The target is a bacterial phenylacetic acid degradation protein.

Target sequence: MTKHAGQEPPVPEEDLKRFFKKDVFCNYVGIELKEVFDGRAKAELEIREEHLNGIRIVHGGVIYTLADLAFAAAANSKGRVAVAANASVSFLKSPKGHRLIAEAWEVSSSRTLASYTVHVSDETGELLAVVQGLAYRRPEKIVEVFDRA

Starting minibinder sequence: NPKIPYIRRKIKKLLDKLDKIMDEYEAVVAAGDDQELARELAAELIIKMNENNQLVFELWIEQMKQ

Every structure and binding outcome here came from computation, and none was measured.

In the N53->L variant, predicted recognition of the target was far poorer than in the starting design. N53, on the binder's second helix, had hydrogen-bonded to target N86 while resting against S88 and Q132. Leucine reached the same residues but could not form the bond. Farther along the helix, binder V56 lost contact with target V107, and binder W60 with target H119 and L127, so the cost may have been spread along the helix. The starting design remained the incumbent.

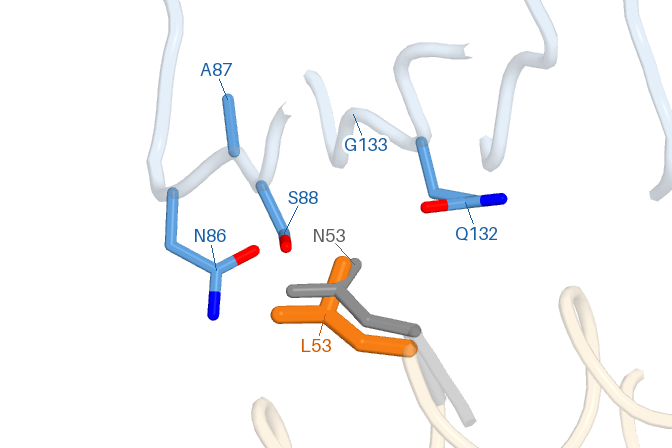
N53->L, with the old side chain in gray, the new one in orange, and target N86, A87, S88, Q132 and G133 in blue. These views use one predicted model apiece and draw its polar contacts as dashes; some don't hold up in repeat predictions, and the text doesn't count them.

Checked in silico, I11->T with N52->M looked like a major downgrade. I11 on the first helix had only grazed target V107 and S108, whereas N52 on the second had hydrogen-bonded to target S115. The variant could not be placed reliably on the target, leaving no new contacts to inspect. Losing the S115 bond is a plausible cause, but neither mutation was tried alone.

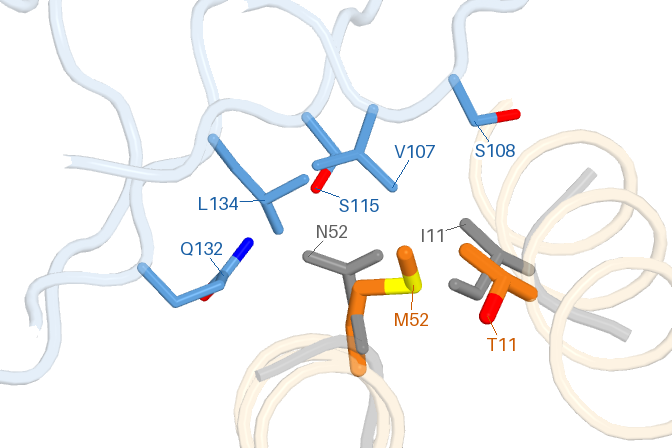
N52->M and I11->T, shown with target V107, S108, S115, Q132 and L134.

When it came to D19->R with N50->S, modelled binding suffered badly. D19 on the first helix had gripped a target loop, hydrogen-bonding to S110 and T112 and to the backbone of R111 and T112. N50 on the second helix had merely brushed target N86. No dependable bound structure emerged. The likelier culprit was arginine, which replaced a compact, negatively charged acceptor with a long positive side chain beside target R111.

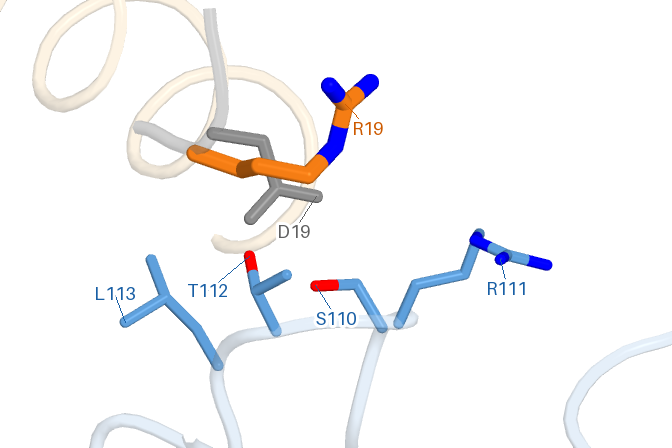
D19->R beside target S110, R111, T112 and L113.

With W60->F introduced, predicted affinity held steady. Near the end of the second helix, phenylalanine lay against target H119, L127 and V130 just as tryptophan had, although binder V56 lost touch with target V107. A smaller aromatic ring apparently did the same job, and the incumbent was kept.

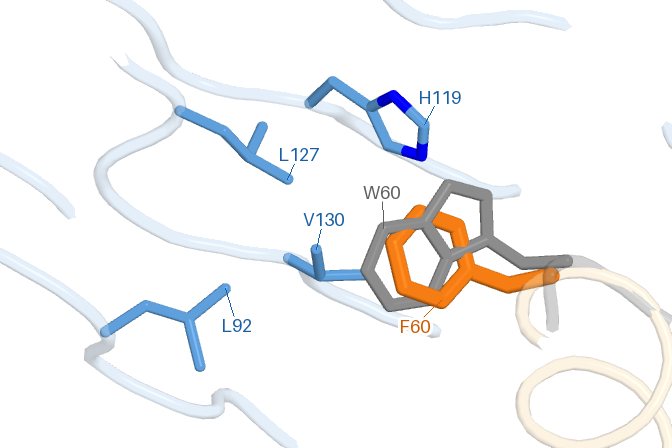
W60->F among target L92, H119, L127 and V130.

Variant K12->L behaved as a weaker binder in the prediction. K12 on the first helix had leaned against target S109, while leucine only skimmed S108 and S109. Lysine's longer reach and polar tip probably suited this serine-rich stretch better than a branched hydrocarbon did.

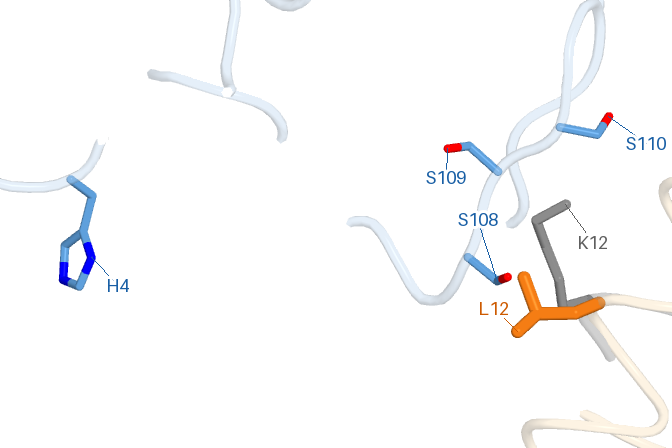
K12->L, shown with target H4, S108, S109 and S110.

In the D19->I variant, computed recognition of the target was far poorer than in the incumbent. Isoleucine's side chain cannot make any of aspartate's hydrogen bonds to the target loop from S110 to T112, and no trustworthy binding arrangement was found. Because this mutation came alone and added no positive charge, it suggested that losing the aspartate's interactions was damaging enough without any repulsion from target R111.

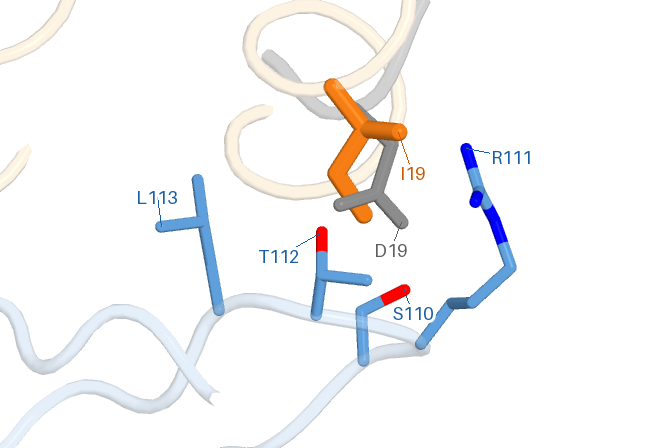
D19->I next to target S110, R111, T112 and L113.

Checked computationally on its own, N50->S looked like a wash. Asparagine had made only glancing contact with target N86, and the shorter serine made no lasting contact at all. The incumbent stayed, and the result pointed to D19->R as the source of the damage in the earlier pair.

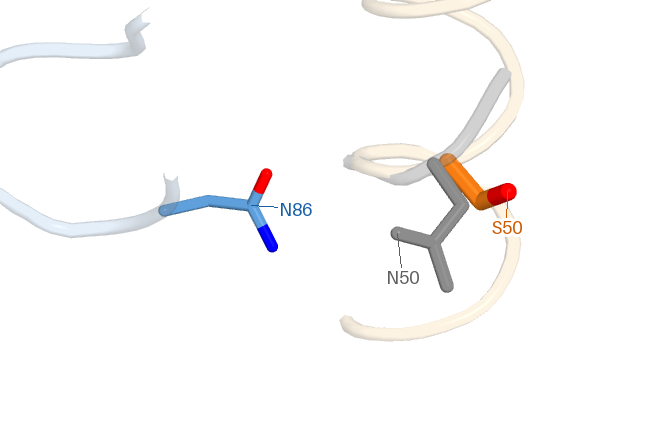
N50->S near target N86.

As for M22->Q with N53->M, predicted binding suffered heavily. On the first helix, glutamine still rested against target Y136, though it offered the ring a more polar partner than methionine had. At binder position 53, methionine touched target N86 and S88 but gave up the N86 hydrogen bond and the Q132 contact. Binder L15 picked up target L113, while binder V56 and W60 lost the same contacts as with N53->L. That echo hinted at position 53, but the two mutations could not be separated.

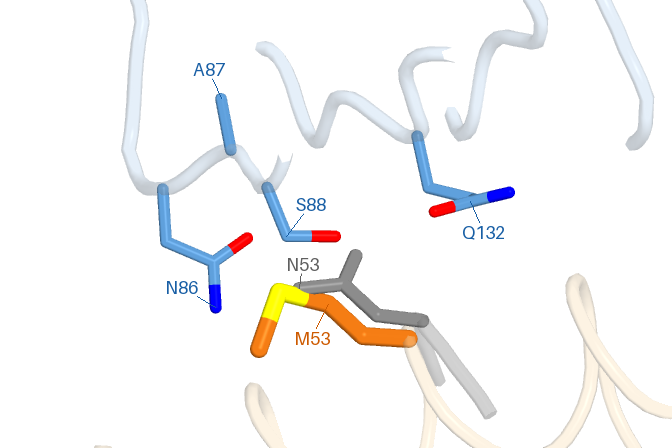
N53->M, shown with target N86, A87, S88 and Q132.

With D16->T and D19->T introduced on the first helix, expected affinity fell sharply. Position 16 hardly reached target S110 before or after. T19 kept a hydrogen bond to target S110 and contact with R111, but lost the bonds to T112 and the loop backbone. New contacts from binder L15 to target S115 and from binder N52 to target L134 did not compensate. A neutral hydroxyl seemed a poor substitute for the carboxylate at 19, though D16->T may also have contributed.

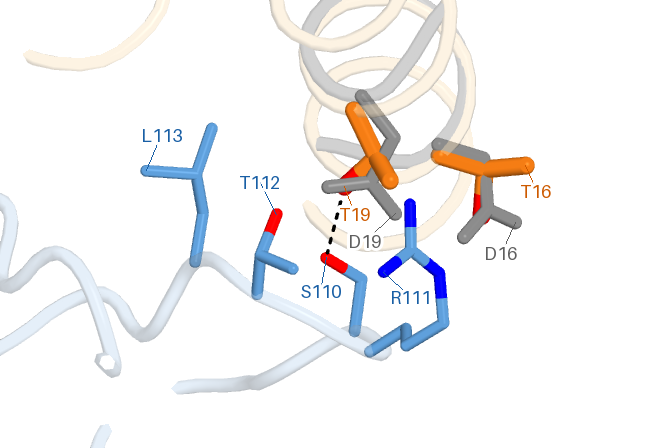
D19->T and D16->T beside target S110, R111, T112 and L113.

Variant N50->D was modelled as equivalent to the incumbent and was not carried forward. Aspartate brushed target N86 as lightly as asparagine had. Together with the serine result, this suggested that binder position 50 contributed little to the interface.

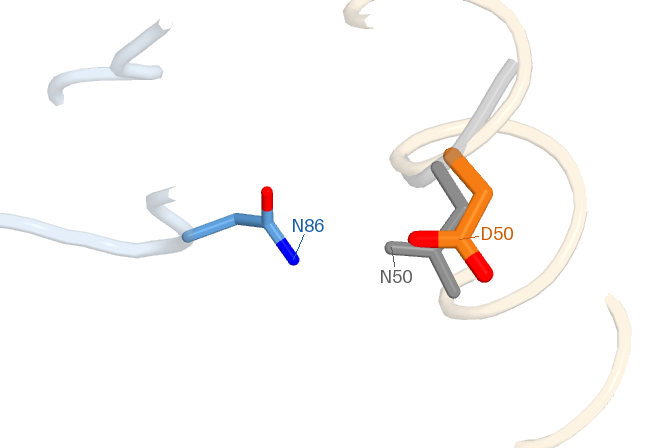
N50->D near target N86.

In the L15->H variant, predicted recognition was poorer than in the incumbent. L15 on the first helix had sat against target S108 and S109. Histidine kept those contacts, extended to target S110, A114 and S115, and hydrogen-bonded to S115, so the contacts alone did not explain the decline. Burying a polar ring may have cost more than the new bond repaid.

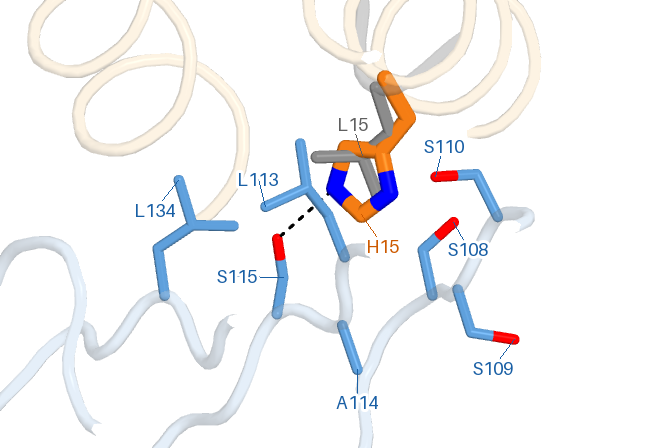
L15->H among target S108, S109, S110, L113, A114, S115 and L134.

Checked in silico, N53->L with F57->K looked like an upgrade, and this variant became the incumbent. L53 gave up the hydrogen bond to target N86 but nestled against N86, A87, S88, Q132 and G133. One turn along the second helix, F57 had scarcely met target Q132, whereas lysine lay against it and hydrogen-bonded to target S88. Binder L15 also gained target L113.

Binder V56 and W60 lost the same contacts as with N53->L alone, so those losses were evidently tolerable. Since leucine by itself had fared far worse, F57->K made the difference in this background, perhaps by supplying a long, polar-tipped neighbor for a polar stretch of strand. Lysine was never tried without the leucine.

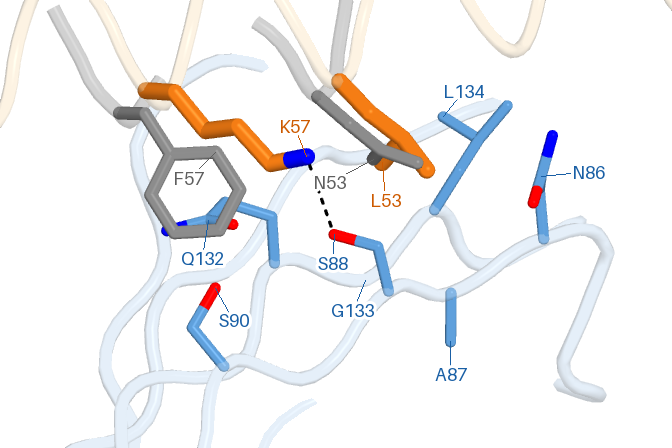
N53->L and F57->K, shown with target N86, A87, S88, S90, Q132, G133 and L134.

In the case of L59->K, computed binding suffered greatly relative to the new incumbent. L59 on the second helix had only grazed target V107, and lysine made fuller contact with it. Several other contacts appeared too, but binder R8 lost its hydrogen bond to the V107 backbone, binder E26 lost its bond to target Y136, and binder M49 left target N86. A positive charge beside a nonpolar valine may have unsettled the fit, including that of the similarly charged R8.

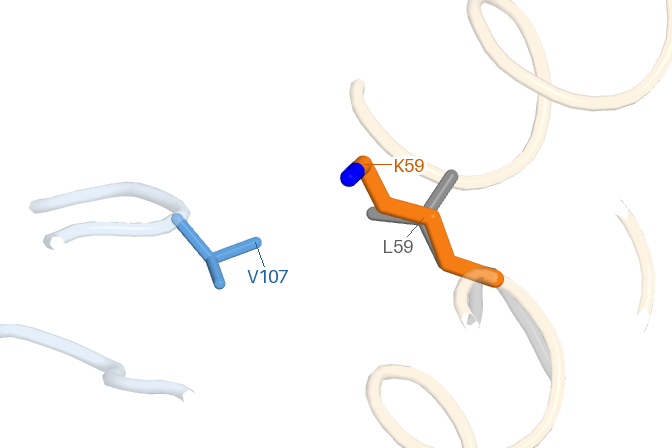
L59->K next to target V107.

With E26->W introduced, modelled affinity stayed about level, and the incumbent stood. E26 on the first helix had hydrogen-bonded to target Y136, which tryptophan only skimmed, while binder I11 gained contact with target S108. The Y136 bond therefore seemed dispensable, making its loss a less likely explanation for the L59->K result.

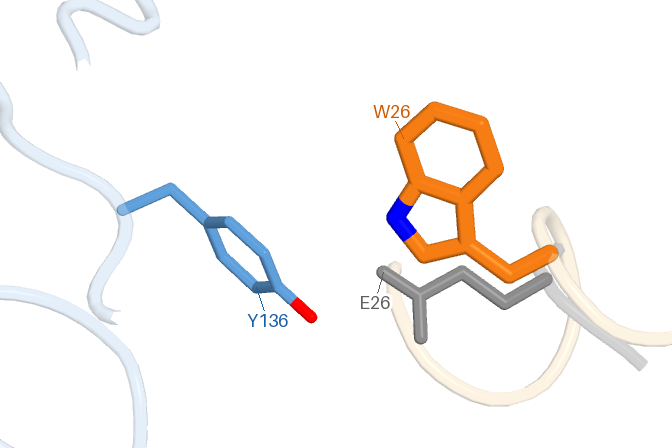
E26->W beside target Y136.

Variant D23->Q behaved as a severely compromised binder in the prediction. D23, a turn beyond D19 on the first helix, had formed a salt bridge with target R111. Neutral glutamine found no stable partner, and binder K12 and L15 lost their respective contacts with target S109 and L113. The charge pair probably helped hold this helix against the target loop.

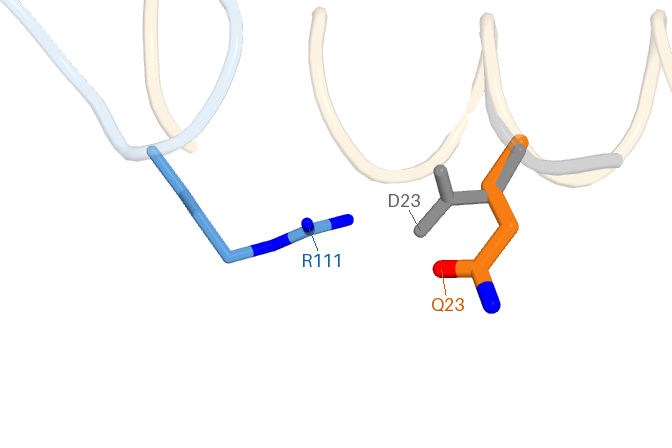
D23->Q near target R111.

In the K57->S variant, predicted recognition was far poorer than in the incumbent. Serine lost the hydrogen bond to target S88 and hardly reached Q132, and neighboring binder L53 came away from target N86 and A87. Contacts gained by binder M22, N52 and V56 did not make up for this. As both phenylalanine and serine at 57 had fared badly alongside L53, the leucine appeared to depend on something lysine offered, plausibly its combination of reach and polarity.

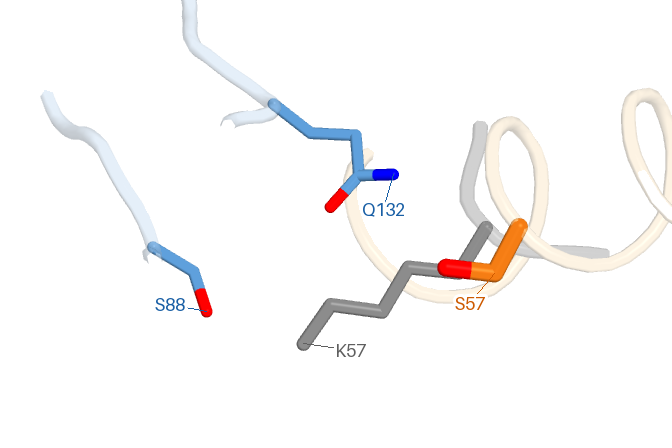
K57->S, shown with target S88 and Q132.

Checked computationally, W60->D looked like an upgrade and was carried forward. In the incumbent, W60 had hydrogen-bonded to target H119 and rested on V130. Aspartate also bonded to H119, but lay against T117 and H119 instead, and binder M64 gained contact with that histidine. Given that phenylalanine had been neutral in the starting design, a small charged acceptor may have suited these polar residues better than an aromatic ring suited the nonpolar ones nearby. Binder K12 no longer pressed against target S109, and binder K57 lost its bond to target S88, suggesting that this bond was not the whole of lysine's value.

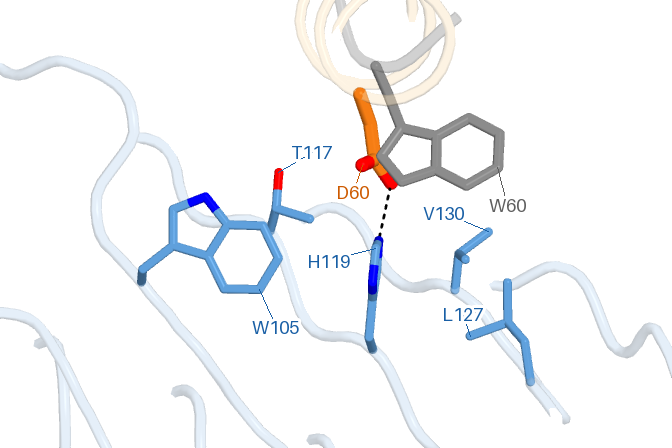
W60->D among target W105, T117, H119, L127 and V130.

The best design overall carried N53->L, F57->K and W60->D. It was predicted to bind far better than the starting design, with a confidently modelled interface.

Final minibinder sequence: NPKIPYIRRKIKKLLDKLDKIMDEYEAVVAAGDDQELARELAAELIIKMNENLQLVKELDIEQMKQ

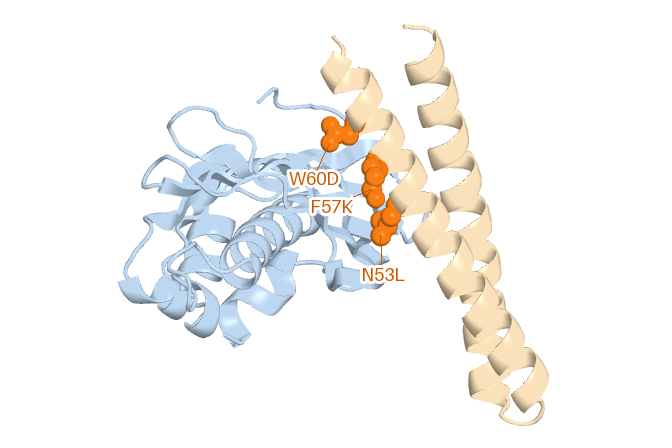
The whole final complex, with the target in pale blue, the binder in pale orange, and the side chains from N53->L, F57->K and W60->D as orange spheres.

On the binder's first helix, the predictions favored acidic residues facing the target loop: D19 to accept hydrogen bonds from S110 through T112, and D23 to pair with R111. They also favored lysine over leucine at 12 and nonpolar leucine over histidine at 15. In the final model, binder R8 and K12 bonded to the backbone of target V107 and S109 respectively, binder L15 and L18 covered target L113, and binder M22 met target Y136.

On the second helix, the predictions favored leucine at 53 against the target's strands only when lysine at 57 lay beside it on target Q132, along with a small acidic residue at 60 for target H119. Binder M49, V56 and M64 added nonpolar contacts, and binder N52 bonded to target S115. Binder positions 26 and 50 tolerated the changes tried. The predictions argued against replacing either loop-facing aspartate, putting lysine at 59, or making position 53 hydrophobic without its lysine neighbor.